Antibody variants against TsaE

The surface this antibody Fv covers on its target, the tRNA threonylcarbamoyladenosine biosynthesis protein TsaE from Cytophagia, is built mostly from helices and loops, with acidic side chains lying among aromatic and aliphatic ones. All structures and binding effects described here are computed by a model, not measured.

Target sequence: MSPWDKYSITELPEIAASLLRETKDYPNVWLFRGEMGAGKTTLIKEICHQLGVAQSVQSPTFSLVNEYVDGKGKPVYHFDLYRLKNAQEAFDIGLEEYLDSGHLCLVEWPEQAEEFWTFEHLELNVSHVDDAHRKLEVVWRRY

Starting design: VH: QVQLQESGPGLVKPSQTLSLTCSFSGFNFEFSRADVGWIRQPSGKGLEWLAYIYWNDSKLYNPSLKSRLTISKDTSKNQVSLKITSVTAADTAVYFCARISRRPFGRWGQGTLVTVSS VL: DIQMTQSTSSLSASVGDRVTITCRASQRIDKLLAWYQQKPGKAVKLLIYYASLRRSGVPSRFSGSGSGTDYTLTISSLQQEDFATYFCQQDYTIPPTFGQGTKLEIK

The two are predicted to dock like this:
């Protein structure tokens, strides 16, 4: 049984650290799926912490993207598409340049623009096991 | 933001190997993650895809030309190279490199003319 | 291989005109179609992909539509800089293939 099958918030640092080690050679666009409140943003915060991001990490509620810098000086892009009206809106604000940069893209609510994801990416499915525990499933989507 | 520039020999004699280089430049761009294609256009004719190279070094070639094509990527130089062996007059064209942007060719170089002539 | 047909090779129009360029695929391509603009001596420019999604920075007068086998590019009010050759391209299967091009010329 993988530690990703059941973890608590106190285990989250190790979950994020192991995730980063095991996906080192995986696609750089990561889609976080799961119900509201499942712990997607909390996992993203810990991933950013493990990468050495010093900035406060929070979901971009009014802009669609927040830009961070990791401990090696490389950009990390954090999207929240919850408020996206349609896929064209994402292109109009220039989201495609972030996706094409080759830098890590952490995307919440990718369901709001399913036609975007016709290229190779990583899906991270976060779900409840119980009130205190979560499950992480990681799938490399190939095209 | 990212820019691509082709370079090539201009003139190549029949039966020789044509070598092309695509150089990437620009800020805030991770070349090791770039997917790249080569396309050519003979004078007054349509565009013909030649090859893809993906960030993980996977390669795809146009089946009609596959035995003559070799694509490679040098991340230390931010360059992608294409070789075409045993060229003939039919290989005279403008050659483009382009960045694959999710699926389509999102950024193109300006092209470089190669003439195959004795 | 999927054949892409642009039945019109050349179109004459005036500044301010509405122009529609068509592209037909030899089989269904699930909207995996792009439109490009080509001018001599310049890099080819991606305008539209996924049949209807306008690339960032492309003027809103350009729009794409279509499904199945039939696709269109529309320029709602031509500007001087829009006189160019336009290509469609499918990326549904390998090899990706292009239409023959439609040259848009000043009347």
């Amino acid at each position: 049984m993988s530690p990703w099958d059941k973890y608590s918030i106190t285990e989250l640092p190790e979950i994020a650290a192991s995730l980063l080690r095991e996906t080192k050679d995986y696609p750089n666009v990561w889609l976080f799926r799961g119900e509201m409140g499942a712990g997607k943003t909390t996992l993203i915060k810990e991933i950013c912490h493990q990468l050495g991001v010093a900035q406060s990490v929070q979901s971009p509620t009014f802009s669609l993207v927040n830009e961070y810098v990791d401990g090696k000086g490389k950009p990390v892009y954090h999207f929240d598409l919850y408020r996206l009206k349609n896929a064209q809106e994402a292109f109009d604000i220039g989201l495609e340049e972030y996706l094409d940069s080759g830098h890590l893209c952490l995307v919440e609510w990718p369901e709001q623009a399913e036609e975007f994801w016709t290229f190779e990416h990583l899906e991270l499915n976060v779900s409840h096991v119980d009130d205190a525990h979560r499950k992480l499933e990681v799938v490399w989507r190939r095209y | 933001q990212v820019q691509l520039q082709e370079s090539g020999p201009g003139l190549v004699k029949p039966s020789q190997t044509l070598s092309l280089t695509c150089s990437f430049s620009g800020f805030n761009f991770e070349f090791s993650r770039a997917d790249v294609g080569w396309i050519r256009q003979p004078s007054g004719k349509g565009l013909e895809w030649l090859a893809y190279i993906y960030w993980n070094d996977s390669k795809l070639y146009n089946p009609s030309l596959k035995s003559r094509l070799t694509i490679s990527k040098d991340t230390s130089k931010n360059q992608v190279s294409l070789k075409i062996t045993s060229v003939t007059a039919a290989d005279t064209a403008v050659y483009f490199c382009a960045r694959i942007s999710r699926r389509p060719f999102g950024r193109w170089g300006q092209g470089t003319l190669v003439t195959v002539s004795s | 291989d999927i054949q892409m047909t642009q039945s019109t090779s050349s179109l004459s129009a005036s500044v301010g005109d509405r122009v529609t360029i068509t592209c037909r695929a030899s089989q269904r391509i699930d909207k995996l179609l792009a439109w490009y603009q080509q001018k001599p001596g310049k890099a080819v420019k991606l305008l539209i992909y996924y049949a209807s999604l306008r690339r960032s920075g492309v003027p809103s007068r350009f729009s794409g539509s279509g499904s199945g086998t039939d696709y269109t590019l529309t320029i709602s009010s031509l500007q001087q800089e829009d006189f160019a050759t336009y290509f469609c391209q499918q990326d549904y299967t390998i090899p990706p293939t292009f239409g023959q091009g439609t040259k848009l010329e000043i009347k």

Binder residues carry H: for the heavy chain or L: for the light chain, and residues without a prefix belong to the target. Numbering is sequential along each chain. Each candidate is made from the running best and compared with it, beginning with the starting design.

Problem: H:Phe29 in CDR-H1 only grazes Asp100, Ser101 and His103. What does H:F29N do?

Solution: The candidate is predicted to bind far worse, and the starting design stays. The model cannot place this variant reliably on the target. Such faint contacts do not explain the loss, though the phenyl ring may support the shape of its own loop.

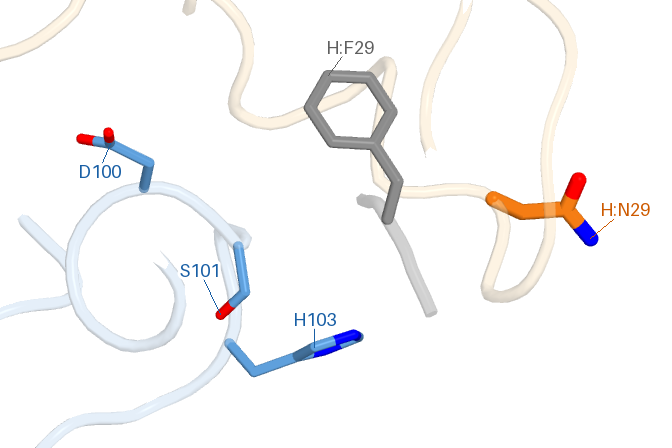
H:F29N, overlaid on the earlier design's pose, with the old side chain gray, the new one orange, and target Asp100, Ser101 and His103 blue. Dashes in these pictures mark polar contacts in a single prediction; the discussion ignores those that don't recur across predictions.

Problem: H:Arg103 in CDR-H3 rests against Thr118 and hydrogen-bonds to its backbone. How does H:R103S fare?

Solution: It is a much poorer predicted binder and is dropped. No dependable bound arrangement emerges. Serine is probably too short to reach the backbone that arginine holds.

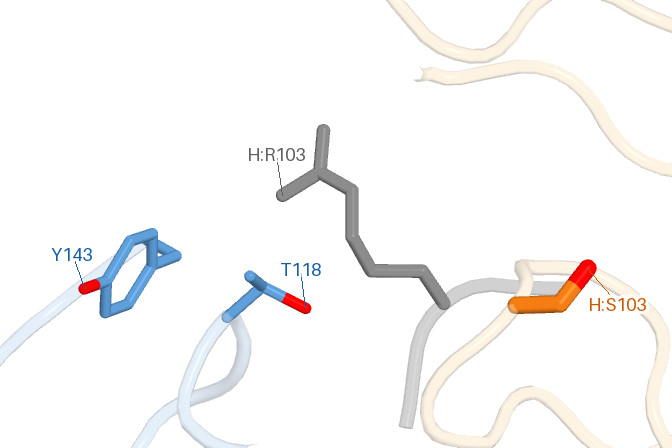
H:R103S beside Thr118 and Tyr143.

Problem: The framework residue L:Tyr49 lies against Phe91. What follows from L:Y49L?

Solution: The mutation is predicted to improve binding and joins the running best. Leucine keeps the Phe91 contact, while H:Arg102 gains one with Phe116 and L:Ser56 loses its hold on Glu96. A smaller nonpolar side chain may let the neighbouring loops settle better around this aromatic patch.

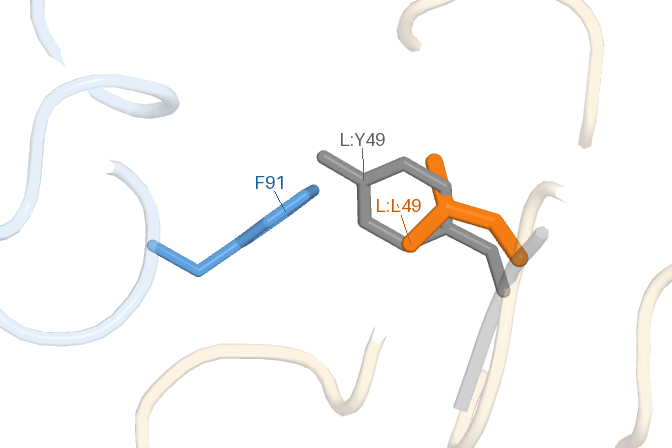
L:Y49L next to Phe91.

Problem: H:Ser101 in CDR-H3 hydrogen-bonds to Asp100. What happens with H:S101D?

Solution: By the model, this candidate is far less likely to bind, so serine stays. Aspartate presses against Asp100, replacing a hydrogen bond with two adjacent negative charges. Their repulsion probably outweighs gains elsewhere, including a salt bridge from L:Arg54 to Asp92.

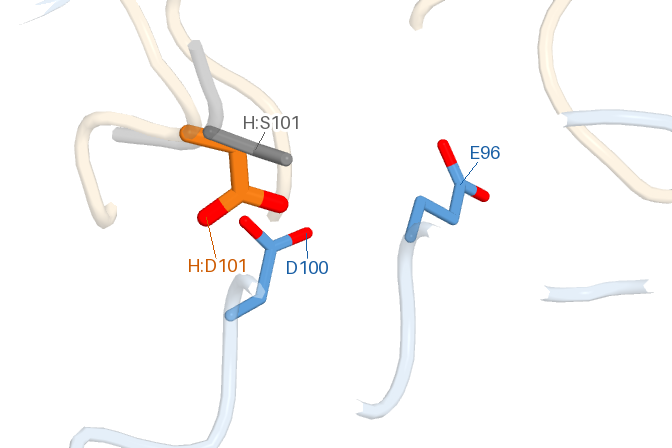
H:S101D with Glu96 and Asp100.

Problem: H:Trp55 in CDR-H2 covers Asp25, Tyr26 and Pro27. What is the effect of H:W55V?

Solution: It is predicted to impair binding severely and is not kept. Valine makes no lasting contact with the target. Although nonpolar, it apparently lacks the reach and broad face that let an indole ring lie across this loop.

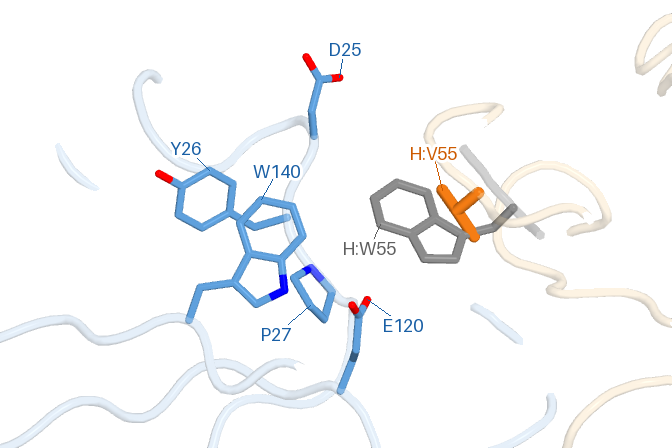
H:W55V with Asp25, Tyr26, Pro27, Glu120 and Trp140.

Problem: Next door, H:Tyr54 has no consistent contact with the target. Does H:Y54K change anything?

Solution: Yes, the candidate is a better predicted binder and becomes the running best. Lysine forms a salt bridge with Glu120, and L:Ser56 picks up a hydrogen bond to the Phe91 backbone. The likely benefit is that a flexible, positive side chain pairs with an acid that tyrosine leaves unused.

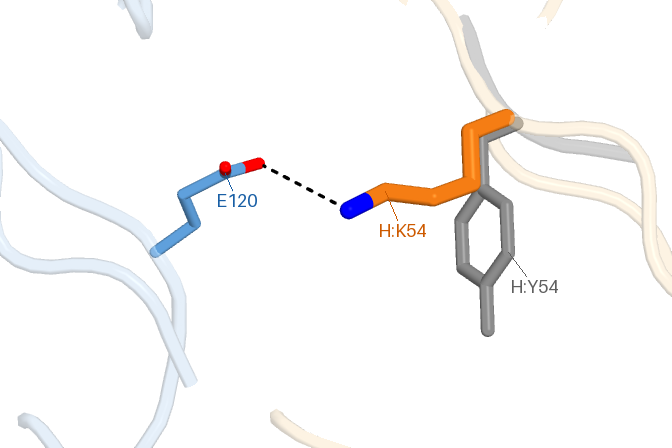
H:Y54K near Glu120.

Problem: L:Arg55 in CDR-L2 sits against Glu96 and forms a salt bridge with it. How does L:R55Y compare?

Solution: Predicted binding is about the same, and arginine remains. Tyrosine touches both Phe91 and Glu96, and L:Ser56 hydrogen-bonds to Glu96, while H:Arg99 loses its bond to the Asp100 backbone. The new contacts seem to offset the lost ones, salt bridge included.

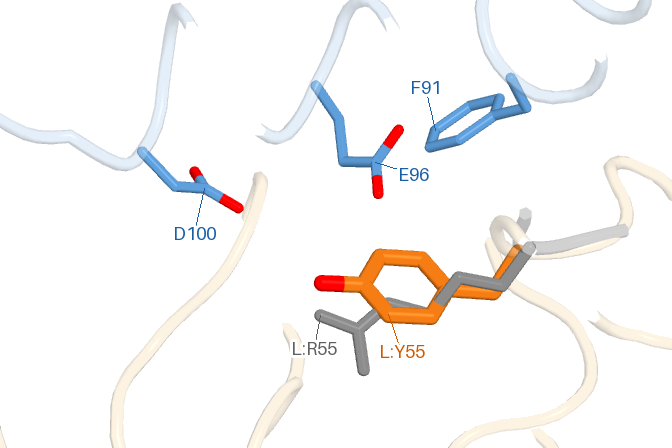
L:R55Y with Phe91, Glu96 and Asp100.

Problem: L:Leu49 contacts Phe91. What does its isomer do in L:L49I?

Solution: The two are comparable predicted binders, so leucine is retained. Isoleucine also meets Phe91, although the bond from L:Ser56 to that residue's backbone disappears. Either branching pattern appears to suit the ring.

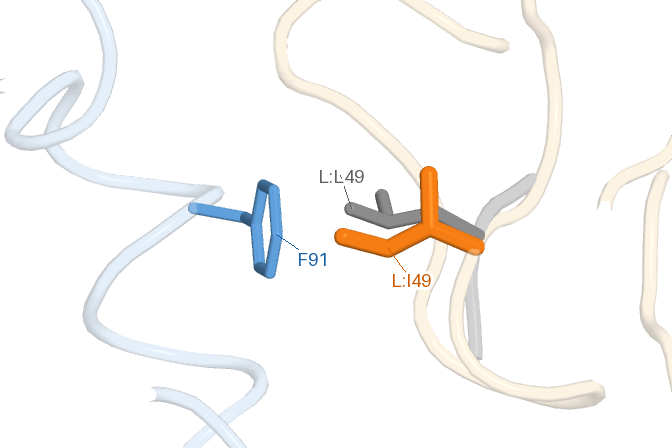
L:L49I beside Phe91.

Problem: In the running best, H:Arg103 touches Tyr143 as well as Thr118, whose backbone it still bonds. What does H:R103S do in this setting?

Solution: The candidate is predicted to bind worse and is set aside. This time the model places the complex, with H:Arg102 gaining a contact to Leu99, but serine has no stable partner. The mutations adopted since the first attempt may cushion the loss of arginine's reach without making up for it.

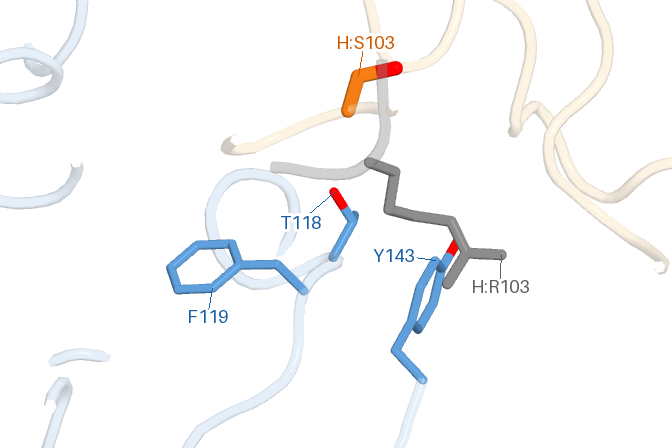
H:R103S with Thr118, Phe119 and Tyr143.

Problem: L:Arg54 in CDR-L2 hydrogen-bonds to Gln88 through its own backbone. What comes of L:R54T?

Solution: The model finds binding about as likely as before, and the running best stands. Threonine makes the same bond, while L:Ser56 loses its link to Phe91. Because the contact uses the main chain, the side chain probably matters little.

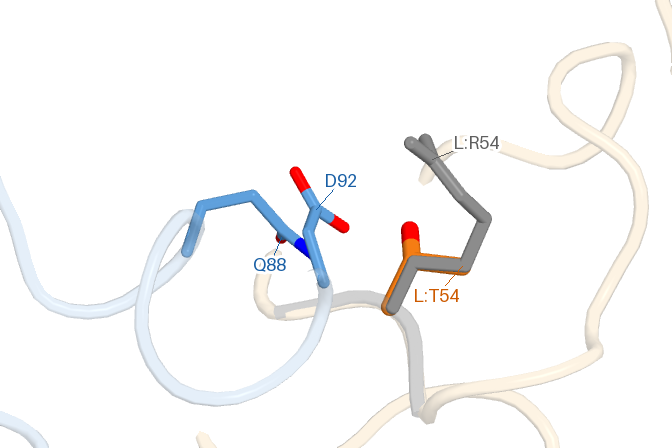
L:R54T near Gln88 and Asp92.

Problem: H:Ser101 offers Asp100 a hydrogen bond. What about H:S101T, which keeps the hydroxyl and adds a methyl group?

Solution: This mutation is predicted to impair binding and is discarded. Threonine touches Asp100 without bonding to it, and the bond between L:Ser56 and Phe91 also goes. The methyl may turn the hydroxyl away. Aspartate forfeits the Asp100 bond too, which suggests that the bond itself matters.

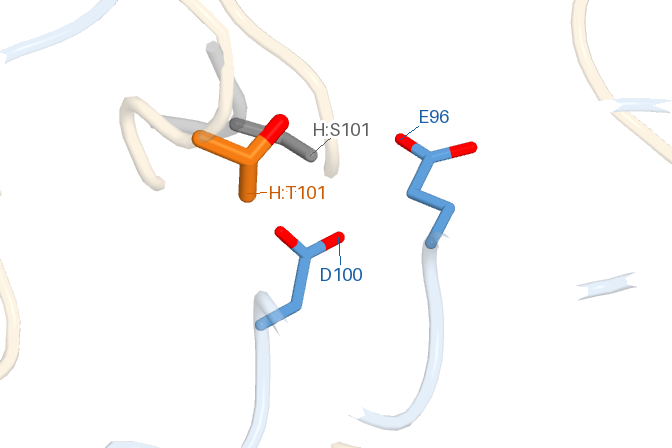
H:S101T with Glu96 and Asp100.

Problem: H:Arg102 in CDR-H3 forms salt bridges with Glu96 and Asp100 and lies against Phe91, Glu96 and Phe119. Where does H:R102M lead?

Solution: The candidate is predicted to bind better and takes over as the running best. Methionine gives up the salt bridges but nestles among Phe91, Glu96, Leu99, Phe116 and Phe119, while L:Ser56 lets go of Phe91. This site looks like a hydrophobic pocket with an acidic rim, where burying a neutral side chain plausibly costs less than burying a charge.

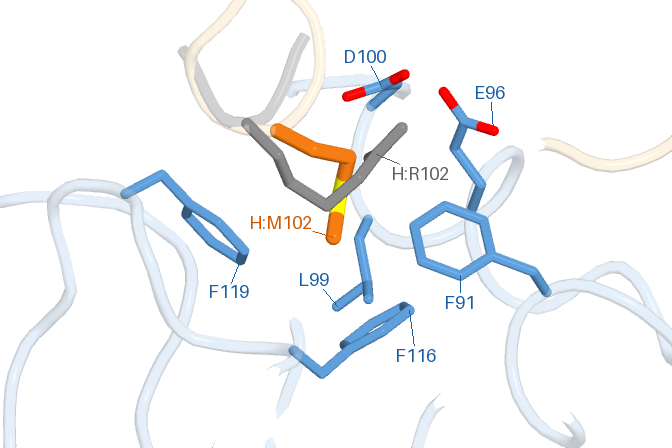
H:R102M among Phe91, Glu96, Leu99, Asp100, Phe116 and Phe119.

Problem: H:Arg33 in CDR-H1 hydrogen-bonds to the Tyr26 backbone and rests on Gly102. What does reversing its charge with H:R33E do?

Solution: The result is a far poorer predicted binder, so arginine stays. Glutamate still touches Gly102, but the bond to Tyr26 is gone. A carboxylate cannot donate a hydrogen bond to a backbone carbonyl, which likely accounts for much of the loss.

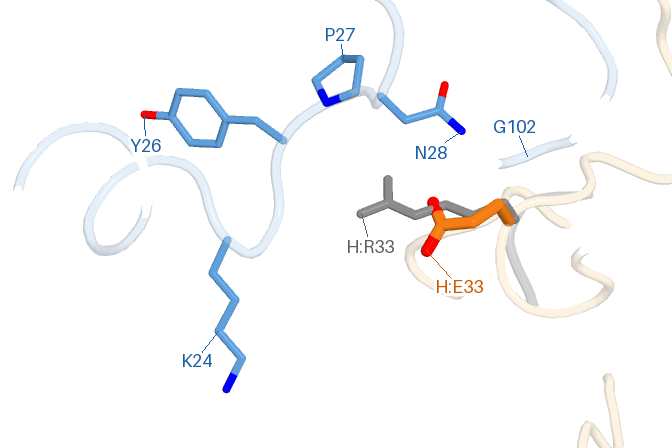
H:R33E with Lys24, Tyr26, Pro27, Asn28 and Gly102.

Problem: L:Ile94 in CDR-L3 makes no regular contact with the target. What does L:I94R bring?

Solution: Predicted binding is essentially unchanged, and the mutation is left out. Arginine only brushes Tyr143 and finds no acidic partner, so the position probably lies too near the edge of the interface to contribute.

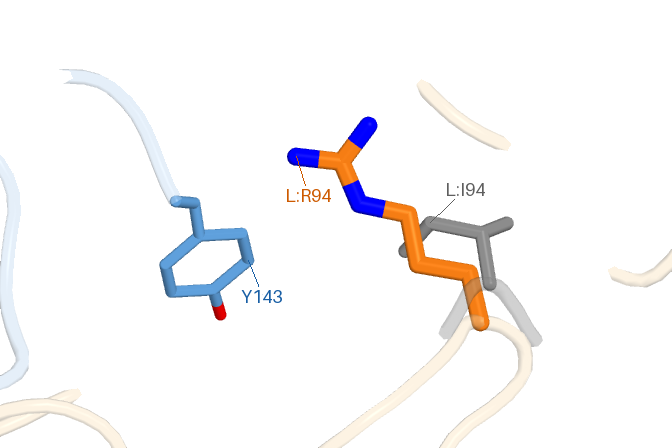
L:I94R near Tyr143.

Problem: H:Met102 contacts Phe91, Glu96, Leu99, Phe116 and Phe119. How does H:M102L perform?

Solution: It is predicted to bind about equally well, and methionine is kept. Leucine misses Leu99 but holds the other contacts, and L:Arg55 now touches Phe91. The pocket seems to accept either nonpolar shape.

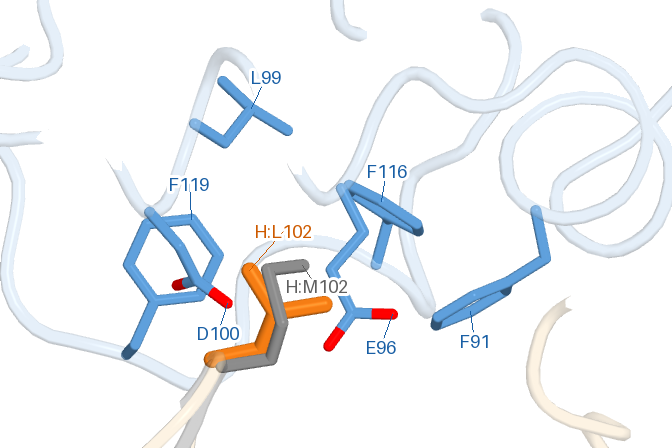
H:M102L among Phe91, Glu96, Leu99, Asp100, Phe116 and Phe119.

Problem: L:Tyr50 in CDR-L2 leans on Glu115 and Thr118. What results from L:Y50H?

Solution: The prediction holds level, so tyrosine stays. Histidine keeps both contacts and adds a hydrogen bond to the Glu115 backbone, while L:Leu53 parts from Gln88. Either ring appears to cover this spot, and the extra bond brings no net gain.

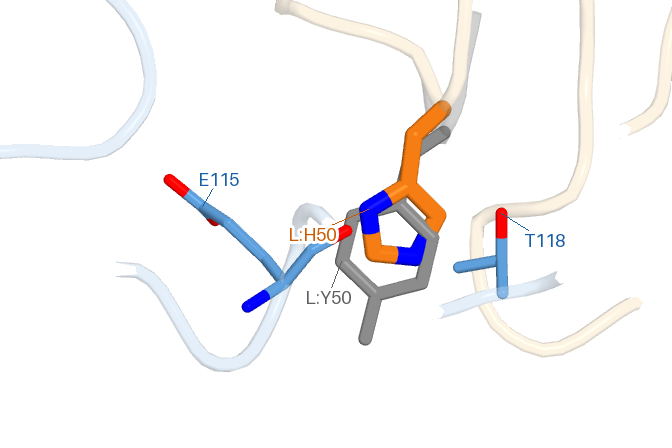
L:Y50H beside Glu115 and Thr118.

Problem: H:Arg33 spans Gly102 and the backbone of Tyr26. What if it becomes nonpolar, as in H:R33L?

Solution: This candidate is much less likely to bind, by the model, and is not adopted. Leucine retains the Gly102 contact but cannot bond to Tyr26, and H:Glu30 slips off Gly102. Since both neutral and acidic replacements fare badly, the missing backbone bond is the likeliest shared cause, though the lost positive charge may also count.

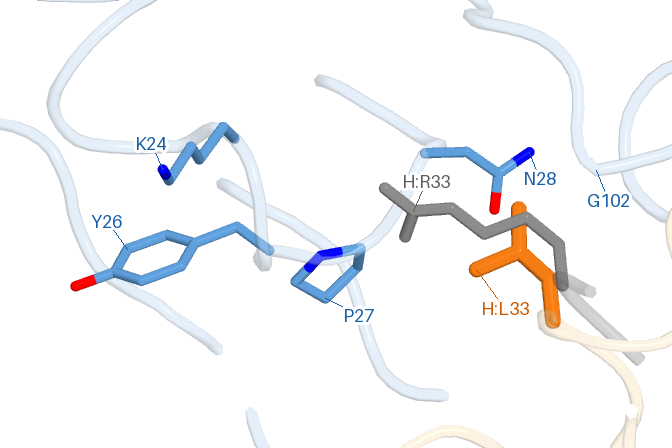
H:R33L with Lys24, Tyr26, Pro27, Asn28 and Gly102.

The best design overall is H:Y54K/H:R102M/L:Y49L. It is predicted to bind far better than the start, and its interface is modelled with confidence.

Final design: VH: QVQLQESGPGLVKPSQTLSLTCSFSGFNFEFSRADVGWIRQPSGKGLEWLAYIKWNDSKLYNPSLKSRLTISKDTSKNQVSLKITSVTAADTAVYFCARISMRPFGRWGQGTLVTVSS VL: DIQMTQSTSSLSASVGDRVTITCRASQRIDKLLAWYQQKPGKAVKLLILYASLRRSGVPSRFSGSGSGTDYTLTISSLQQEDFATYFCQQDYTIPPTFGQGTKLEIK

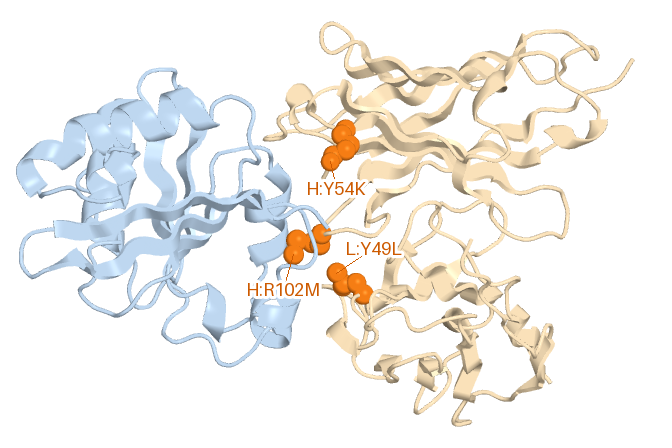
The whole final complex, with the target pale blue, the binder pale orange and the side chains that differ from the start as orange spheres.

Against this surface, the predictions favor nonpolar side chains around Phe91: methionine or leucine at H:102, reaching Phe116 and Phe119, and leucine or isoleucine at L:49. They also favor the broad ring of H:Trp55 across the loop from Asp25 to Pro27, and keeping H:Phe29 despite its slight contact with the target.

The preferred polar contacts are specific. Arginines at H:33 and H:103 bond to the backbones of Tyr26 and Thr118, lysine at H:54 pairs with Glu120, and a small serine at H:101 bonds to Asp100. Positions L:50, L:54, L:55 and L:94 are more forgiving, at least toward the replacements tried.

The model disfavors an acid or an added methyl at H:101, a small side chain at H:55, and losing either backbone-binding arginine. Nearby acids do not always call for a positive charge: at H:102, nonpolar packing is predicted to serve better than salt bridges.